# Mutations in an antibody Fv modelled against a Bacillus YppE family protein

Target, a YppE family protein from Bacillus: MKYKELARSTELLQQYNQELGSIYDRVKQKGEPEDFFTIVKPFADKVKDEIELWEPLVLKWINQEKPKYFYKQQVENLKENITTVSVQAFFPKTGAKRFKELVRSNQYNLDSILKRINM

Starting Fv, numbered sequentially along each chain: VH: EVQLLESGPELVRLGASVKVSCKASGYIFTDQNMYWVKQSHGKSLEWIGYIFPETDGSSYNQKFKGKATLTVDKSSSTAFMHLNSLTSEDSAVYYCARDGDSDDGGIDYGYWGQGTSVTVSS VL: DIVMTQAAPSVPVTPGESVSISCRSSKSTELYQLFFQYYWFLQRPGQSPQLLIYRGTNKKSGVPDRFSGSGSGTAFTLRISKVEAEDVGVYYCMQDFFQPDTFGGGTKLDVK

All structures and changes in binding described here were computed, and none was measured.

## VL Leu31Phe

VL Leu31Phe, in CDR-L1, was predicted to improve binding. The starting Fv could not be placed on the target with confidence, so the contacts of the leucine were unknown. The candidate adopted a defined pose, with the new phenylalanine against Phe36 on a target helix. An aromatic ring offers a broad, rigid face to another ring, which may have helped settle the complex. This candidate became the reference, the design on which further mutations were made and against which they were compared.

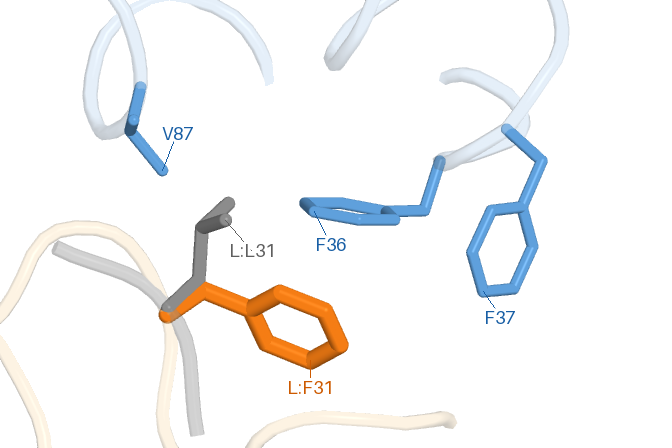
VL Leu31Phe beside target Phe36, Phe37 and Val87, with the old side chain in gray, the new one in orange and target residues in blue. Here and below, any dashes link polar atoms that lie close in one sampled model; the text counts only contacts that most of the models share.

## VL Leu34Glu

Predicted affinity was much lower with VL Leu34Glu, also in CDR-L1. The leucine had rested on Thr83, Thr84 and Val87 of a target helix, whereas the candidate had no reliable pose. These uncharged side chains present methyl groups that suit a hydrophobic partner. A carboxylate there would probably have shed water without finding a compensating charge.

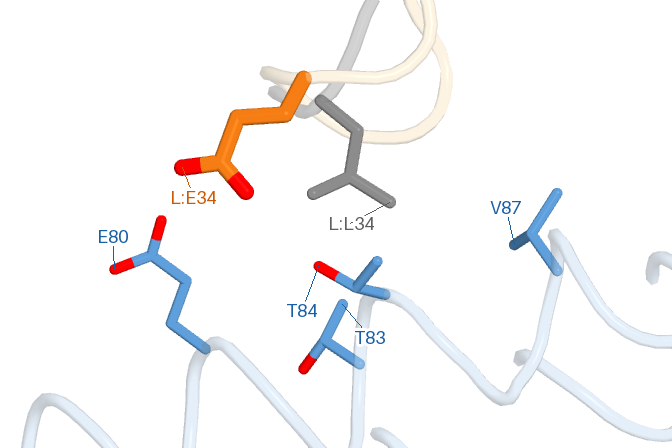
VL Leu34Glu with target Glu80, Thr83, Thr84 and Val87.

## VH Asn33Phe + Gly105Val

The modelled interface deteriorated sharply with VH Asn33Phe + Gly105Val, in CDR-H1 and CDR-H3 respectively. In the reference, VH Asn33 lay against target Lys93 and hydrogen-bonded to its backbone, while VH Gly105 only grazed target Arg98. The candidate could not be positioned confidently. Phenylalanine cannot make that side-chain hydrogen bond, and valine restricts a loop more than glycine does, so either mutation could have been responsible.

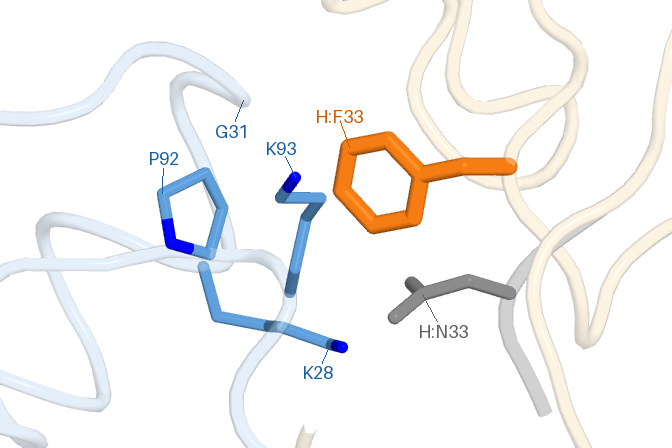
VH Asn33Phe with target Lys28, Gly31, Pro92 and Lys93.

## VH Gly57Asp

VH Gly57Asp, in CDR-H2, was predicted to diminish binding greatly. The glycine had made only slight contact with target Lys28, Gln29 and Gly31, where a helix gives way to a loop. With aspartate, no dependable pose remained. The nearby lysine might seem to invite an acid, but the position may have had too little room or solvent access for a carboxylate.

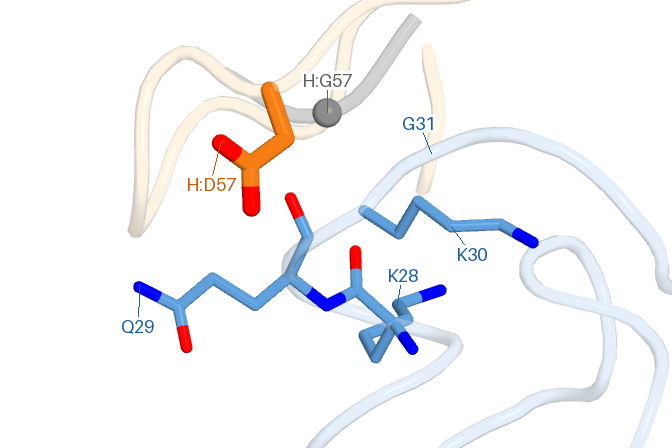
VH Gly57Asp with target Lys28, Gln29, Lys30 and Gly31.

## VL Phe98Tyr

A large fall in predicted affinity followed VL Phe98Tyr, in CDR-L3. The phenylalanine had nestled against target Phe36 and Phe37, and the tyrosine candidate lacked a well-defined pose. Because the two residues differ by only a hydroxyl, the result suggested a close, nonpolar fit that could not accommodate a polar group at the tip of the ring.

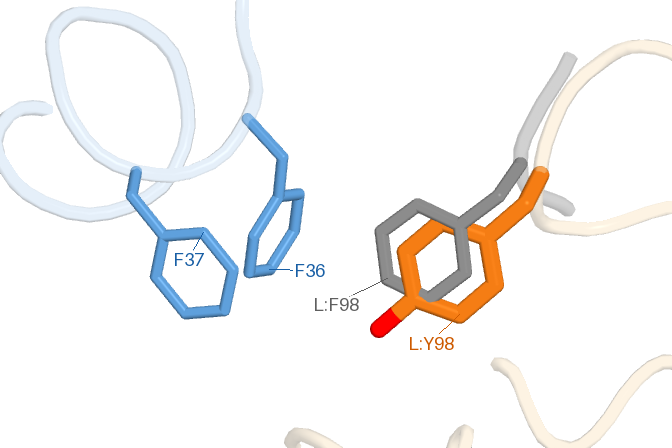
VL Phe98Tyr with target Phe36 and Phe37.

## VH Asp104Ser + VL Phe31Leu

Combining VH Asp104Ser with the reversion VL Phe31Leu was predicted to impair binding severely. VH Asp104, in CDR-H3, had no persistent contact with the target, whereas VL Phe31 had lain against target Phe36. As with the starting Fv, the placement of this candidate was uncertain. Loss of the ring was the likelier cause, although the pair did not exclude an effect of the serine.

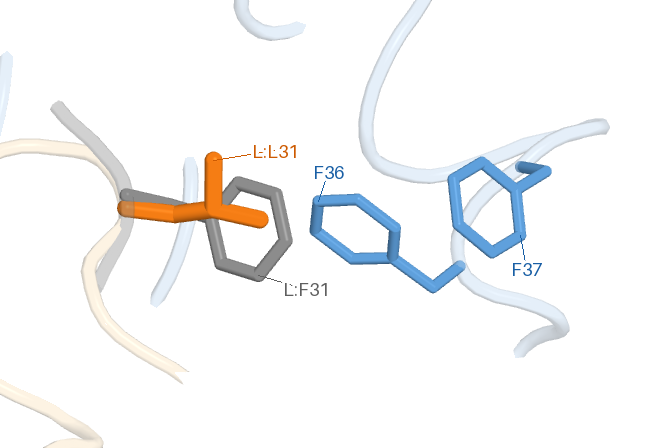
VL Phe31Leu with target Phe36 and Phe37.

## VL Asp96Glu + Phe98Leu

Predicted affinity was lower with VL Asp96Glu + Phe98Leu, both in CDR-L3. VL Asp96 had formed a hydrogen bond to target Lys93 through its own backbone, and VL Phe98 had covered target Phe36 and Phe37. No trustworthy pose emerged for the candidate. Glutamate kept the charge and backbone groups of aspartate, while leucine gave up an aromatic face, so the latter seemed the more disruptive mutation.

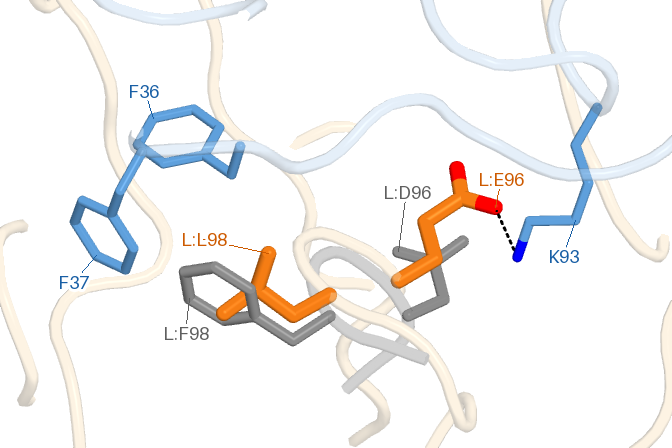
VL Asp96Glu + Phe98Leu with target Phe36, Phe37 and Lys93.

## VH Asn33Asp

With VH Asn33Asp, the modelled interface deteriorated markedly. The hydrogen bond from this CDR-H1 position to the backbone of target Lys93 could no longer be located, because the whole pose became uncertain. Aspartate is about the size of asparagine but carries a charge and lacks the amide hydrogen-bond donor. A need for the neutral amide would fit both this result and that of the earlier candidate containing VH Asn33Phe.

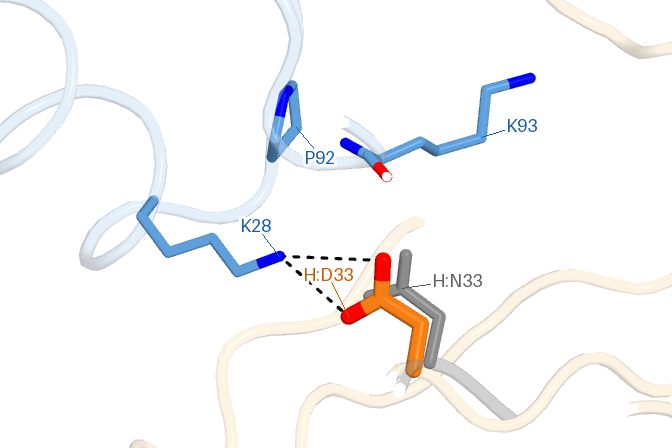
VH Asn33Asp with target Lys28, Pro92 and Lys93.

## VL Asp96Asn

VL Asp96Asn left predicted affinity essentially unchanged. The backbone hydrogen bond from this CDR-L3 residue to target Lys93 gave way to a marginal contact, and a salt bridge between VH Asp108 and the same lysine also disappeared. These interactions apparently contributed little overall, as can happen when water competes for charged groups. The mutation was not retained.

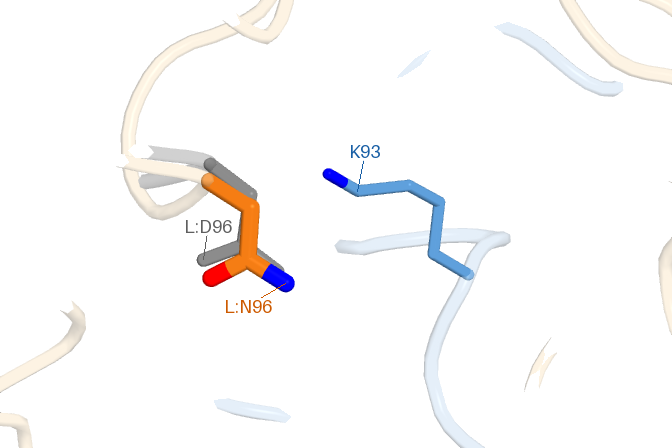
VL Asp96Asn with target Lys93.

## VH Tyr50Asp + VL Tyr32His

The pair VH Tyr50Asp + VL Tyr32His was predicted to diminish binding substantially. VH Tyr50, in CDR-H2, had hydrogen-bonded to the backbone of target Gly31 and leaned on target Pro92 and Lys93. VL Tyr32, in CDR-L1, had spanned target Ala44, Lys48 and Val87 while hydrogen-bonding to target Asp45. The candidate yielded no convincing pose. Both replacements were shorter and offered less nonpolar surface, and their effects could not be separated.

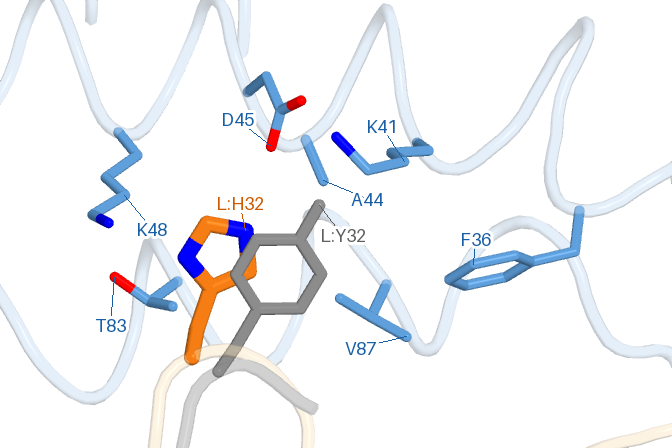
VL Tyr32His with target Phe36, Lys41, Ala44, Asp45, Lys48, Thr83 and Val87.

## VL Asp96Glu

On its own, VL Asp96Glu made no appreciable difference to predicted binding. The longer side chain formed a salt bridge with target Lys93 in place of the backbone hydrogen bond, while VH Asp108 lost its bridge to that lysine. The lysine thus seemed merely to exchange acidic partners, and the reference was kept. This result also pointed to VL Phe98Leu as the probable cause of the decline when the two mutations were combined.

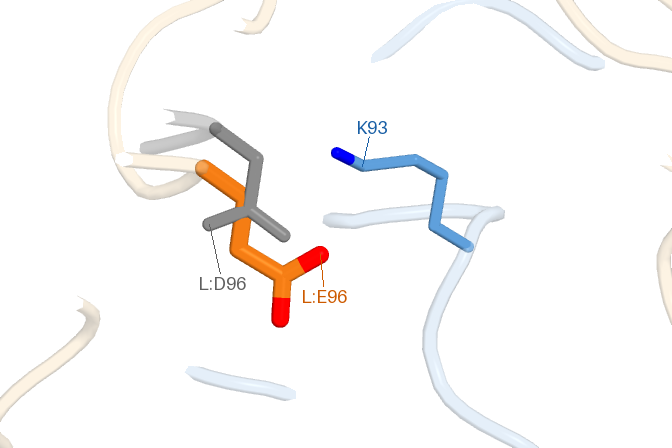
VL Asp96Glu with target Lys93.

## VH Gly57Ala

The modelled interface improved with VH Gly57Ala. Like the glycine, the alanine only brushed target Lys28, Gln29 and Gly31, and the salt bridge from VH Asp108 to target Lys93 was lost, so the contacts did not explain the gain. A methyl group may have steadied CDR-H2 without the bulk or charge of the aspartate tried earlier. This candidate, which also carried VL Leu31Phe, became the reference.

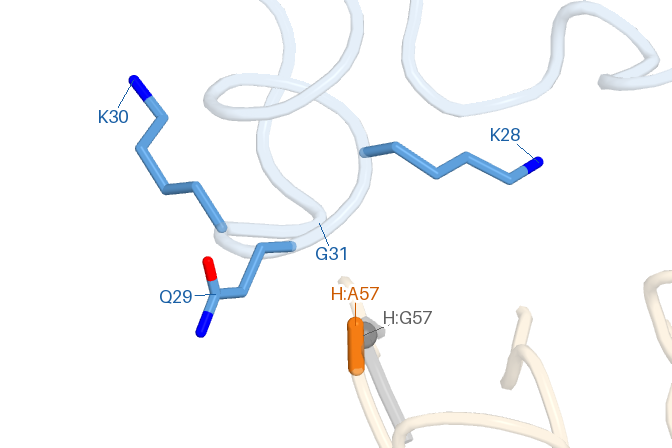
VH Gly57Ala with target Lys28, Gln29, Lys30 and Gly31.

## VL Phe31Leu

Made alone, the reversion VL Phe31Leu gave a much lower predicted affinity. The leucine no longer reached target Phe36 and had only a glancing contact with target Lys41. VL Tyr32 shifted away from target Lys48 toward Phe36 and Lys41, and VL Phe98 lost contact with target Phe37. The ring at VL position 31 therefore appeared to hold its aromatic neighbours in register as well as making its own contact.

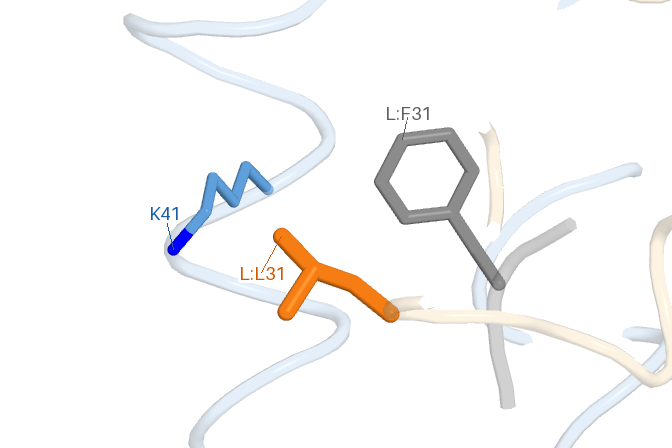
VL Phe31Leu with target Lys41, with the previous binder superposed on the new pose.

## VL Phe31Val

VL Phe31Val was predicted to impair binding heavily. Valine preserved a contact with target Phe36, but VL Phe98 again parted from target Phe37. A hydrophobic contact at VL position 31 was evidently not sufficient. Taken with the leucine result, this suggested that the surrounding cluster depended on the size or flat shape of phenylalanine.

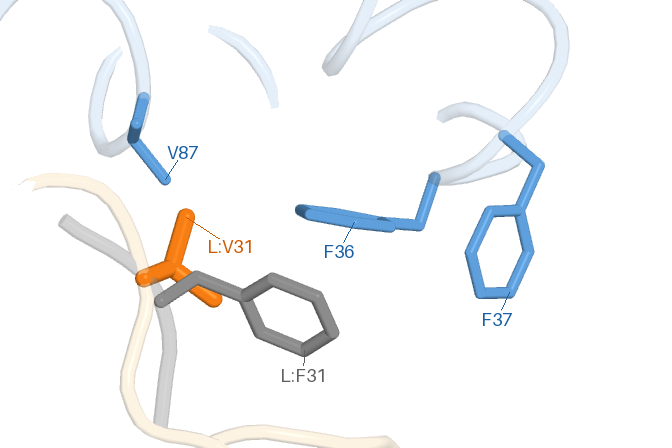
VL Phe31Val with target Phe36, Phe37 and Val87.

## VH Gly105Glu + Ile107Asp

Two CDR-H3 mutations, VH Gly105Glu + Ile107Asp, were together predicted to diminish binding. The glutamate, like the glycine before it, merely skimmed target Arg98 and formed no salt bridge. The isoleucine had rested against target Lys93, but the aspartate found no stable partner. Although both target residues are basic, the acids gained no ion pair. Losing nonpolar contact along the lysine side chain may have contributed, though neither mutation was tested alone.

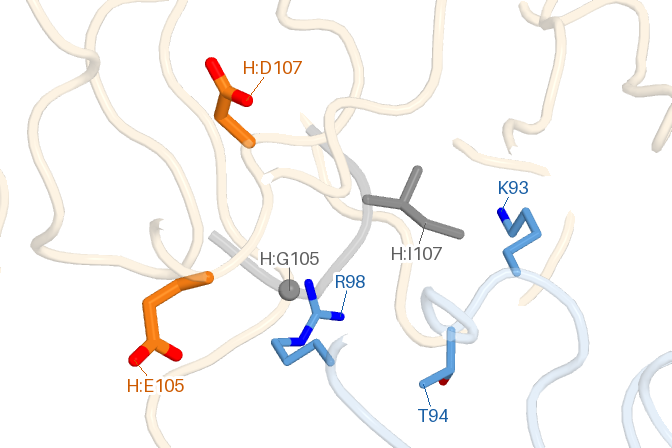
VH Gly105Glu + Ile107Asp with target Lys93, Thr94 and Arg98.

## VH Tyr50Gln + Asp104Gly

VH Tyr50Gln + Asp104Gly was predicted to boost binding. The glutamine in CDR-H2 touched target Gly31 and Lys93 only lightly, giving up the tyrosine's hydrogen bond and close packing, and VH Ser59 lost a hydrogen bond to target Glu32. However, VH Phe52 gained contacts with target Gly31, Pro92 and Lys93, possibly because the tyrosine ring had vacated that space. VH position 104 had no lasting target contact as either residue, but glycine could have altered the flexibility or charge of CDR-H3. The gain could not be assigned to either mutation, and both were carried into the new reference.

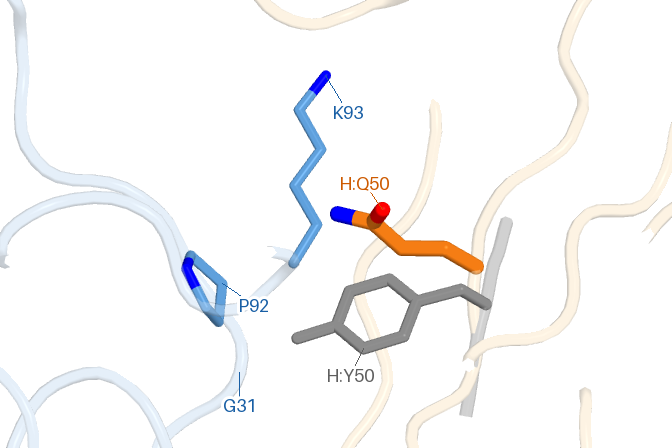
VH Tyr50Gln with target Gly31, Pro92 and Lys93.

## VH Thr55Asn

Predicted affinity dropped steeply with VH Thr55Asn, in CDR-H2. Asparagine kept the hydrogen bond to the backbone of target Lys28, but its packing moved from that lysine to target Gln29. VH Phe52 also lost its contacts with target Gly31, Pro92 and Lys93. The branched threonine may have held the loop in a shape that presented this ring, which the hydrogen bond alone could not ensure.

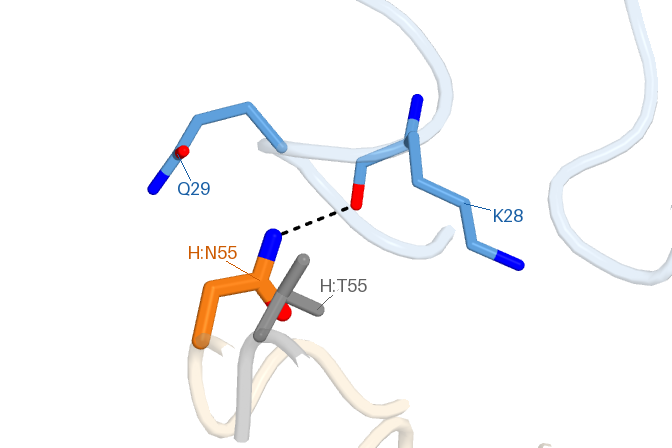
VH Thr55Asn with target Lys28 and Gln29.

## Final design and preferences of the target

The best design carried VH Tyr50Gln + Gly57Ala + Asp104Gly and VL Leu31Phe. Its predicted binding was far better than that of the starting Fv, although its interface was modelled with only moderate confidence.

Final Fv: VH: EVQLLESGPELVRLGASVKVSCKASGYIFTDQNMYWVKQSHGKSLEWIGQIFPETDASSYNQKFKGKATLTVDKSSSTAFMHLNSLTSEDSAVYYCARDGDSDGGGIDYGYWGQGTSVTVSS VL: DIVMTQAAPSVPVTPGESVSISCRSSKSTEFYQLFFQYYWFLQRPGQSPQLLIYRGTNKKSGVPDRFSGSGSGTAFTLRISKVEAEDVGVYYCMQDFFQPDTFGGGTKLDVK

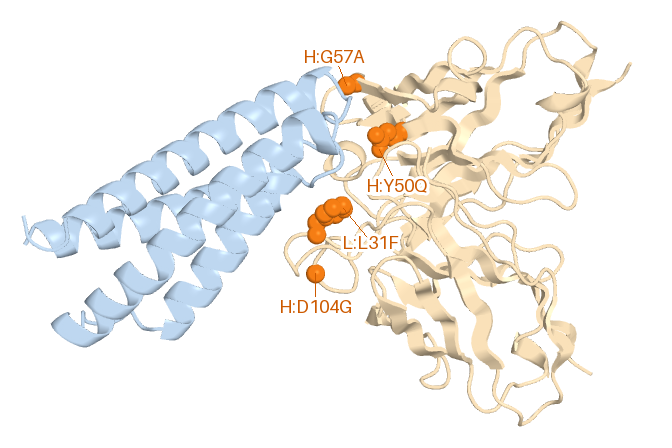
The final complex, with the target in pale blue, the Fv in pale orange and side chains that differ from the start as orange spheres.

On the VL side, the predictions favored aromatic rings around target Phe36 and Phe37, supplied by VL Phe31, Phe98 and the untested Phe97. They also favored a hydrophobic residue at VL position 34, which ended up against target Glu80 and Thr83, beside VL Phe35 on target Thr84 and Val87. VL Tyr32 combined broad packing with a hydrogen bond to target Asp45, though it was never mutated alone.

On the VH side, the favored arrangement placed VH Phe52 across target Lys28, Gly31, Pro92 and Lys93, surrounded by neutral hydrogen-bonding residues. VH Asn33 bonded to target Lys28 and the Lys93 backbone, VH Thr55 to the Lys28 backbone, and VH Ser59 to the Gly31 backbone. A small, uncharged alanine was preferred at VH position 57. VL Asp96 formed a salt bridge with target Lys93 in the final model, but glutamate and asparagine had both been tolerated there.

The predictions argued against aliphatic replacements for VL Phe31, a hydroxyl on VL Phe98, and asparagine in place of VH Thr55. They also disfavored acids at VL position 34 and VH positions 33 and 57. Despite the lysines at this site, the models rewarded close nonpolar fit and neutral hydrogen bonds over added negative charge.